# Designing a minibinder against a MerR regulator

The target was a DNA-binding transcriptional MerR regulator from Actinomycetes.

Target sequence: MLIGEVARRSGVSARMLRHYDALGLVRPTGRTVGGYREYSAEDIRRIFRVESLRSLGLSLRQVARALDDPAMTPSALVGDLIRWTEERLERERELLDRLRAIDASAPEDWPGSCGSSTCSRGSPRAARHAGSRPC

Starting binder: MEFTRKEKLMALKNAMRNLPLDEAKEVFKENSRRLKEAGELDDELIAAIKKSMKGASPENREFVEKYLQ

This is the structural model for those sequences.
């Protein structure tokens, strides 16, 4: 199957398919006499494996390791993603705590402090209002 | 070669996740047409498609929901 039809039937652009070939993620098994890429059924199944792993949030580098490492079972992969997600959540929580501490440490701008009826502050909830989109 | 029902579903997901709206529409229409011709586009698969759109752009999701009505 030539790259154009593979792209139409897989939902992966021909540009991305050429990129997968260049990275060695998915190499077409054959080529025509004219040098056109010819994908086998196995190659197409590998394209879908790559897309499946990408849909879990893996980078192309992580996908390459997962495909080349026989110890990288689906269970091991999901475990790694959970662990990375937990680490990300922890960093996000730490950032949120720092932002809250900075907001709390600006007494001149604190809502209701020093008789400030002209609240340019409102930074906790009014900042959320200033983001007038439903977010 | 013949794509499985699962592979056709993945193609729909790939298009909505990886392609801008204009290109995604065409790939989605092609693969949904193939599913319909094979008699594979039932209520269960439609529900699976809608569930998979949670990760898609608002534009692509709106298109899919309208198209599947």
């Amino acid at each position: 199957m030539l790259i154009g039809e593979v792209a139409r039937r897989s939902g992966v652009s021909a540009r991305m398919l050429r990129h997968y070939d260049a990275l060695g993620l998915v190499r077409p098994t054959g080529r025509t006499v004219g040098g056109y890429r010819e994908y086998s059924a196995e190659d197409i199944r590998r394209i879908f494996r790559v897309e499946s792993l990408r849909s879990l949030g893996l980078s192309l580098r992580q996908v390459a390791r997962a495909l080349d490492d026989p110890a990288m079972t689906p269970s091991a992969l999901v475990g790694d993603l959970i662990r990375w997600t937990e680490e990300r959540l922890e960093r996000e929580r730490e950032l949120l705590d720092r932002l809250r501490a900075i907001d709390a440490s600006a007494p001149e701008d604190w809502p209701g402090s020093c008789g400030s009826s002209t609240c340019s502050r409102g930074s906790p909830r009014a900042a959320r209002h200033a983001g007038s989109r439903p977010c | 070669m013949e794509f499985t029902r699962k592979e056709k579903l993945m193609a729909l997901k790939n298009a909505m996740r990886n392609l801008p709206l204009d290109e995604a529409k065409e790939v989605f229409k092609e693969n949904s047409r193939r599913l319909k011709e094979a008699g594979e586009l039932d209520d269960e698969l439609i529900a699976a498609i809608k569930k998979s759109m949670k990760g898609a752009s608002p534009e692509n999701r709106e298109f899919v929901e309208k198209y599947l009505q």

Every structure and every effect on binding described here was computed, not measured.

Step 1. The binder's Phe3, in the opening loop, lay against the target's Met1, Arg9, Ile44 and Phe48. When Phe3Gly was put into the binder, predicted affinity fell, and the starting design remained the running best. The variant could not be placed reliably on the target. Glycine has no side chain, so the replacement probably emptied a largely hydrophobic patch while loosening the loop.

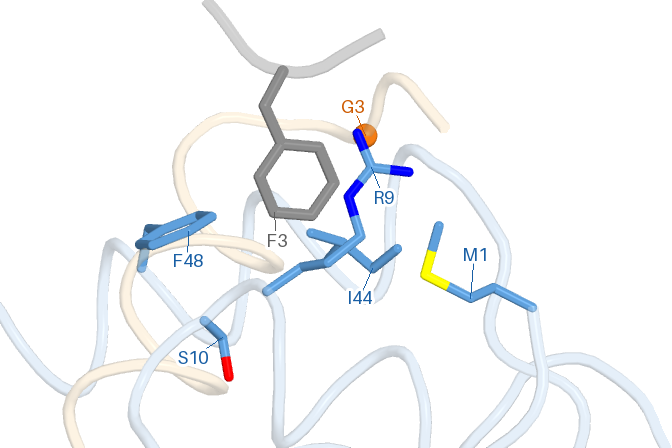
Phe3Gly overlaid on the earlier pose near target Met1, Arg9, Ile44 and Phe48, with the old side chain gray, the new residue orange and the target's residues blue. Here and below, any dashes link polar atoms that lie close in one sampled model; the discussion ignores those that don't recur across predictions.

Step 2. Asn31, in the binder's second helix, made a hydrogen bond to the backbone of target Arg8. The computed verdict on Asn31Arg was a drop in affinity, and it was discarded. No dependable binding arrangement emerged. Arginine may be too long to reproduce that bond, and it would bring positive charge toward the target's Arg8 and Arg9.

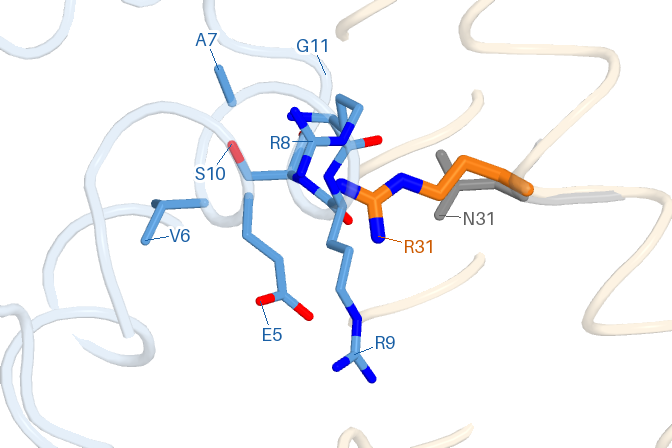
Asn31Arg overlaid on the earlier pose beside target Arg8 and Arg9.

Step 3. Met1Phe/Ala11Asn/Arg34Lys combined three replacements. Binder Met1 touched target Met1, Ala41 and Ile44 and made a backbone hydrogen bond to Arg9; Ala11, in the first helix, touched target Ser10; and Arg34, in the second, lay against the like-charged target Arg9. This binder was a weaker predicted hit than the running best and was dropped. Its placement was uncertain. Crowding at positions 1 or 11 was plausible, but no single replacement could be blamed.

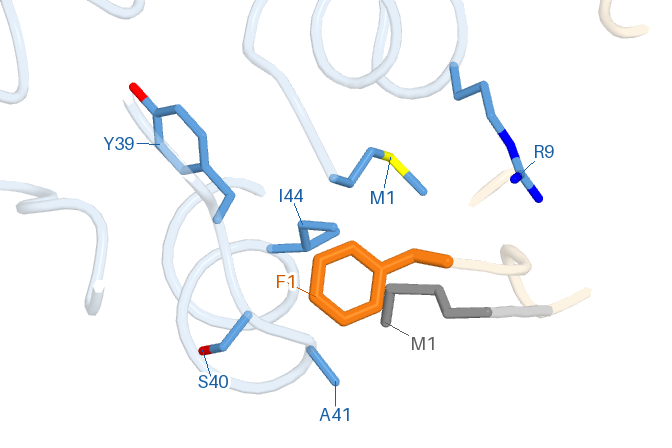
Met1Phe overlaid on the earlier pose near target Met1, Ala41 and Ile44.

Step 4. Met16, in the binder's first helix, had no consistent contact with the target. With Met16Ile in place, predicted affinity rose sharply, and this became the running best. Ile16 made no lasting contact either, while binder Asn14 and Asn18 lost their interactions with target Glu51. The contacts did not explain the gain. The branched side chain may have changed how the binder's own helices fitted together.

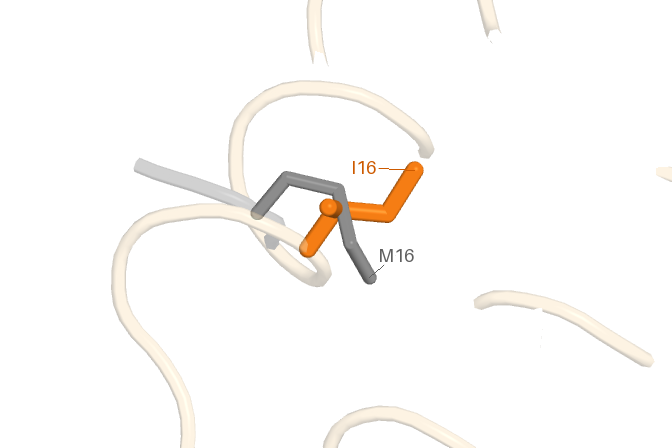
Met16Ile, with no target residue close enough to be drawn.

Step 5. Asn14, in the binder's first helix, hydrogen-bonded to the backbone of target Ser10 and touched Gly11. Asn14Ala registered a fall in computed affinity and was not kept. The binder adopted a different pose, with Ala14 against target Asp69 and Met72. A methyl side chain cannot form a hydrogen bond, so the result suggested that the asparagine's amide helped fix where the binder sat.

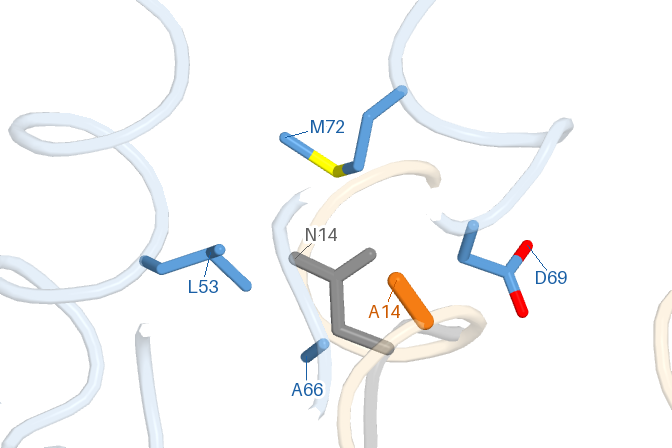
Asn14Ala near target Asp69 and Met72, with the old binder overlaid on the new pose.

Step 6. Leu19Met/Val27Ala/Arg61Ile altered three parts of the binder. Leu19, in a loop, touched target Gly11 and Ser13; Val27, in the second helix, touched target Arg8 and Gly11; and Arg61, in the fourth, had no regular target partner. The variant was predicted to bind far more weakly than the running best and was set aside. It found no convincing position on the target, leaving open whether the interface or the binder's own fold had suffered.

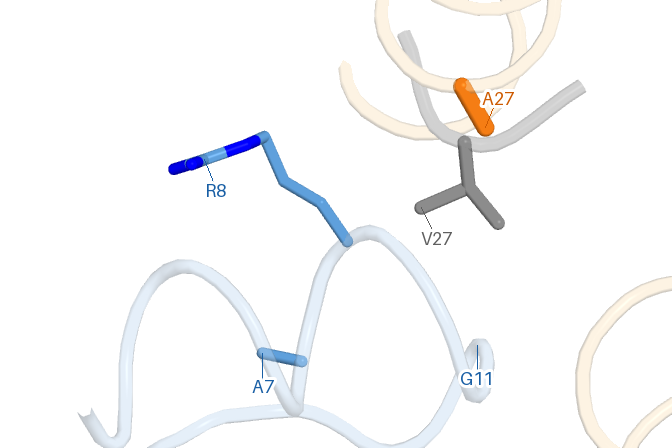
Val27Ala overlaid on the earlier pose near target Ala7, Arg8 and Gly11.

Step 7. Asn14Trp/Glu30Tyr/Arg34Glu replaced the binder's hydrogen-bonding partner for target Ser10, a second-helix glutamate salt-bridged to target Arg8, and the arginine beside target Arg9. When these went in, predicted affinity fell steeply, and the running best stood. The complex could not be modelled with confidence. Tryptophan might not fit so near the target's backbone, and tyrosine cannot form a salt bridge, but the three effects could not be separated here.

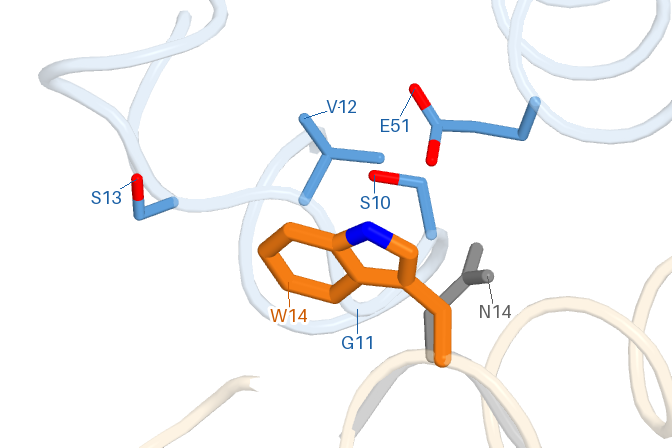
Asn14Trp overlaid on the earlier pose near target Ser10, Gly11 and Glu51.

Step 8. In Phe3Ile/Met10Arg/Leu19Tyr, all three original binder residues were hydrophobic. Phe3 occupied the patch around target Ile44 and Phe48, Met10 reached from the first helix to target Phe48 and Ser52, and Leu19 covered target Gly11 and Ser13. The computed result was a large loss of affinity, and the set was rejected. No reliable pose was found. A smaller residue at 3, a charge at 10 or a bulky ring at 19 could each have disturbed the fit.

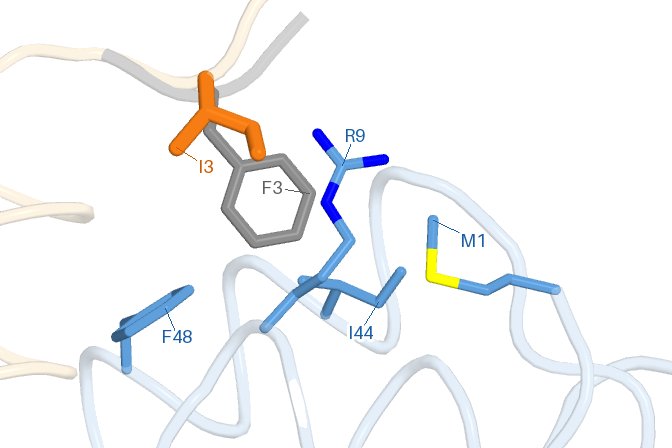
Phe3Ile overlaid on the earlier pose near target Met1, Arg9, Ile44 and Phe48.

Step 9. Glu7, in the binder's first helix, rested against target Phe48. The binder with Glu7Arg was a much weaker predicted hit than the running best and went no further. Its position on the target was unresolved. Target Arg45, Arg46 and Arg49 lie nearby, so reversing the charge probably turned attraction into repulsion. A residue's electrostatic surroundings can matter beyond what it directly touches.

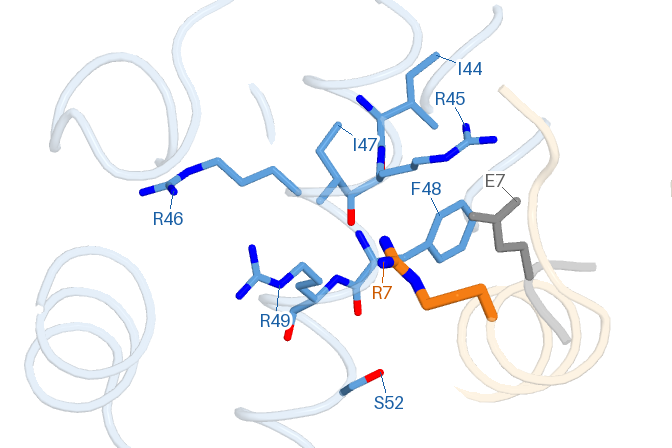
Glu7Arg overlaid on the earlier pose near target Arg45, Phe48 and Arg49.

Step 10. Binder Arg34 still lay against target Arg9, positive beside positive. When Arg34Gln was introduced, predicted affinity fell, so it was not carried forward. Gln34 hydrogen-bonded to target Arg9, binder Asn31 exchanged its close fit against that residue for a bond to its backbone, and binder Phe3 lost touch with target Met1. These shifts did not clearly explain the loss, but removing the like charge was evidently not enough.

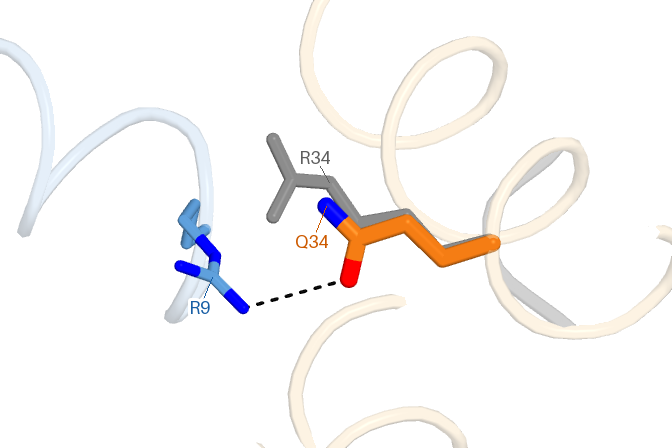
Arg34Gln beside target Arg9.

Step 11. Glu7Gln/Met10Ser/Ala11Gly changed one face of the binder's first helix, where Glu7 touched target Phe48, Met10 touched target Phe48 and Ser52, and Ala11 touched target Ser10. Computed affinity came out far lower, and the variant was discarded. It had no well-defined placement. Together the replacements removed a negative charge, shrank the hydrophobic surface and introduced a residue that tends to destabilize helices. Any of these may have contributed.

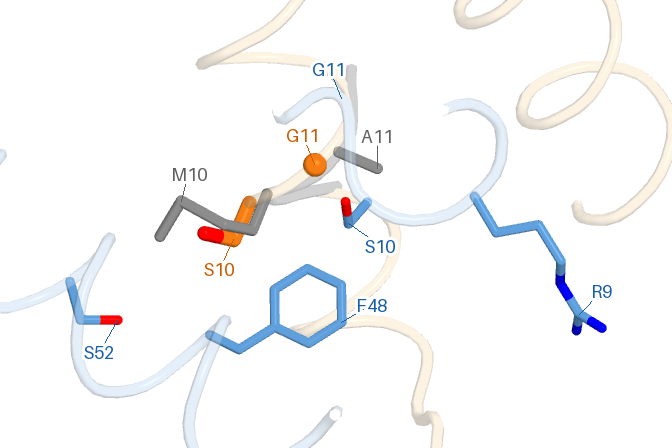
Ala11Gly and Met10Ser overlaid on the earlier pose near target Ser10, Phe48 and Ser52.

Step 12. Arg34Glu was tried alone, again replacing the binder arginine next to target Arg9. This binder was a stronger predicted hit and became the running best, carrying Met16Ile with it. Glu34 formed a salt bridge with target Arg9. Binder Glu30 also bridged to Arg9, though it came near the like-charged target Glu5, and binder Asn31 lost its contact with Arg9. Opposite charge probably supplied an attraction that neutral glutamine could not. The loss in step 7 therefore seemed to depend on the accompanying replacements.

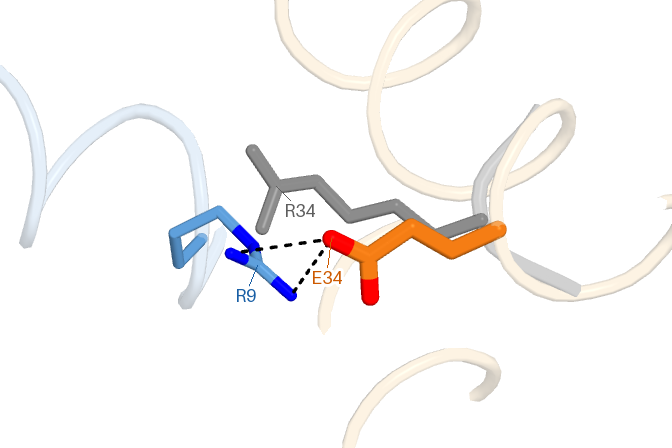
Arg34Glu beside target Arg9.

Step 13. Val27Ala/Ser32Ala/Leu41Phe changed binder Val27, which touched target Arg8 and Gly11, along with Ser32 in the second helix and Leu41 in a loop, neither of which regularly met the target. With these in the binder, predicted affinity rose, and all three joined the running best. Ala27 touched only Arg8, binder Glu26 gained contact with that arginine, and Ala32 and Phe41 still had no stable target contacts. The alanines may have steadied the helix or let it settle closer, but no replacement could be credited individually.

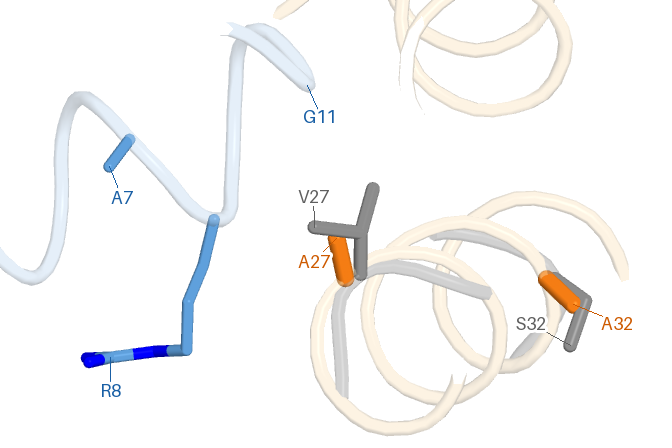
Val27Ala and Ser32Ala, shown with target Ala7, Arg8 and Gly11.

Step 14. Glu26, in the binder's second helix, now lay against target Arg8. The computed call on Glu26Phe was a large fall in affinity, and glutamate was retained. Phe26 still touched Arg8, so contact alone did not account for the difference. Although Glu26 had shown no salt bridge, its negative charge may have suited this arginine-rich surface better than a neutral ring.

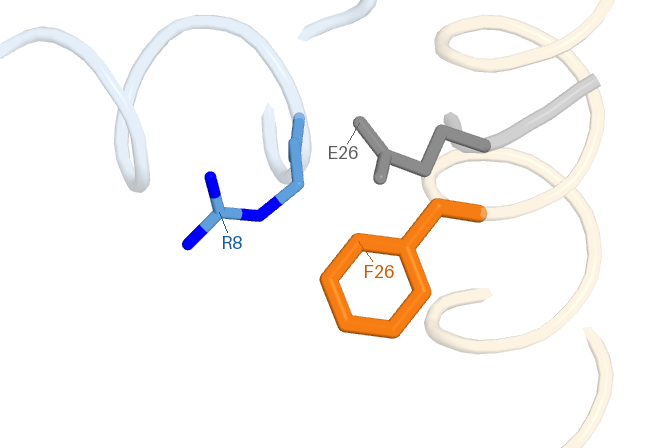
Glu26Phe beside target Arg8.

Step 15. Glu7Tyr/Ala27Lys/Asn31Trp affected both contacting helices of the binder. Glu7 by now touched target Arg45 and Phe48 and formed a salt bridge with Arg45, Ala27 touched target Arg8, and Asn31 bonded to the backbone of Arg8. The variant was a far weaker predicted hit than the running best and was dropped. No trustworthy pose emerged. The removed negative charge, the lysine beside an arginine and the bulk of tryptophan were all possible causes.

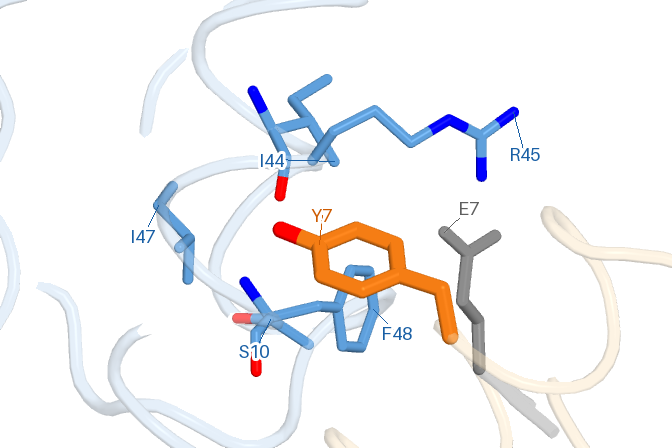
Glu7Tyr overlaid on the earlier pose near target Ile44, Arg45 and Phe48.

Step 16. Before Met10Glu/Asn14Asp/Glu34Ala, binder Met10 touched target Phe48, Glu51 and Ser52, Asn14 bonded to the backbone of target Ser10 and touched Gly11, and Glu34 bridged to target Arg9. When the three went in, predicted affinity dropped sharply, and none was kept. The binder could not be positioned with any certainty. Alanine gave up the salt bridge, while the new acids may have been repelled by target Glu51 or been poor substitutes for a hydrophobic chain and an amide.

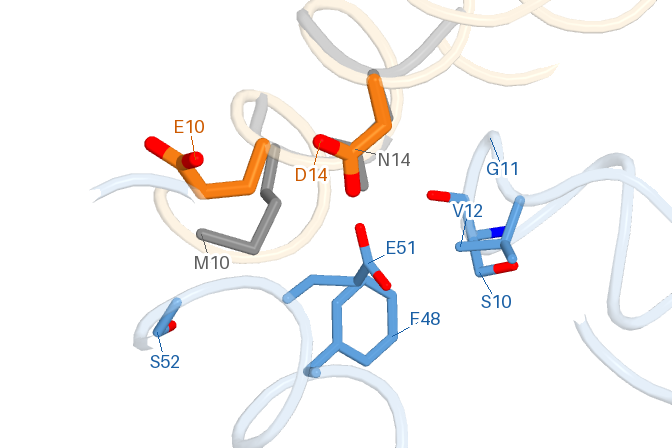
Asn14Asp and Met10Glu overlaid on the earlier pose near target Ser10, Phe48 and Glu51.

Step 17. Glu26His again replaced the binder glutamate lying against target Arg8. Computed affinity showed a large decline, and the running best was unchanged. His26 only grazed Arg8, while binder Met1 gained a contact with target Met1. Both a polar ring and a nonpolar one had now fared badly here, which supported a preference for glutamate's charge or flexibility.

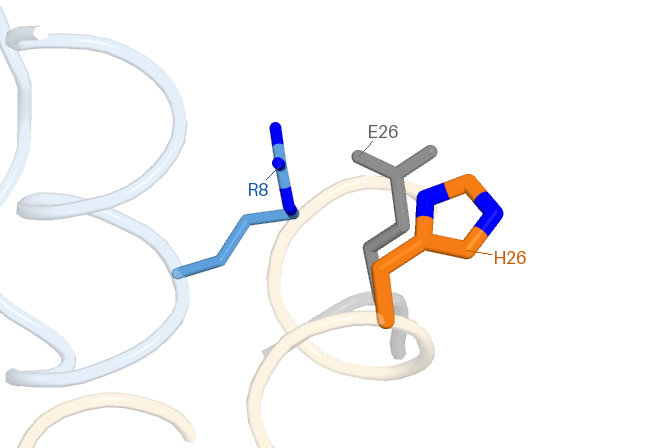
Glu26His beside target Arg8.

Step 18. Binder Leu19 rested on target Gly11 and Ser13. The binder with Leu19Met was a comparable predicted hit to the running best, and leucine stayed. Met19 kept those contacts and also reached target Ala7 and Val12. This loop position seemed to accept either hydrophobic chain, and the wider reach brought no clear benefit. With Val27Ala also tolerated here, suspicion for step 6 shifted toward Arg61Ile, although that was never tested alone and the surrounding sequence had changed.

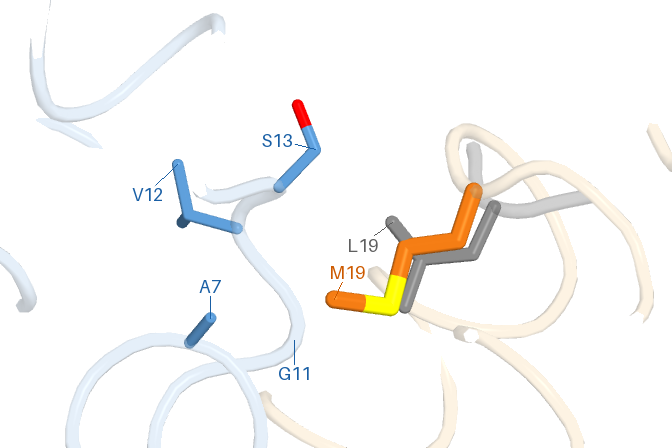
Leu19Met near target Ala7, Gly11, Val12 and Ser13.

The overall best was the design from step 13, carrying Met16Ile/Val27Ala/Ser32Ala/Arg34Glu/Leu41Phe. It had a confidently modelled interface and was predicted to bind far better than the starting design.

Final binder: MEFTRKEKLMALKNAIRNLPLDEAKEAFKENARELKEAGEFDDELIAAIKKSMKGASPENREFVEKYLQ

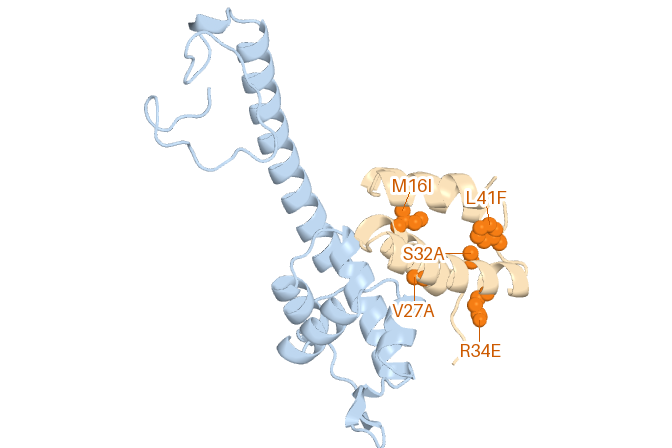
The whole final complex, with the target pale blue, the binder pale orange and side chains that differ from the start as orange spheres.

The predictions favored hydrophobic binder residues over the target's Ala41, Ile44 and Phe48, supplied by Met1, Phe3 and Met10, with the clearest evidence for phenylalanine at 3. They also favored acidic residues facing the target's arginines: Glu7 at Arg45, Glu26 and Glu30 at Arg8, and Glu34 at Arg9. Single replacements supported glutamate at 7, 26 and 34, whereas position 30 was changed only in combination.

Along the target's stretch from Arg8 to Ser13, the predictions favored the binder's short amides, Asn14 and Asn31, which hydrogen-bonded to the backbone. Small alanines sat at binder positions 11 and 27, and either leucine or methionine suited 19. Isoleucine at binder position 16 gave the largest predicted gain without any steady target contact, so positions outside the interface also deserved attention.

The predictions disfavored positive charge facing the target's arginines, rings at binder position 26, glutamine at 34, and stripping away the side chains of Phe3 or Asn14. An added hydrogen bond or a wider contact did not by itself improve predicted binding.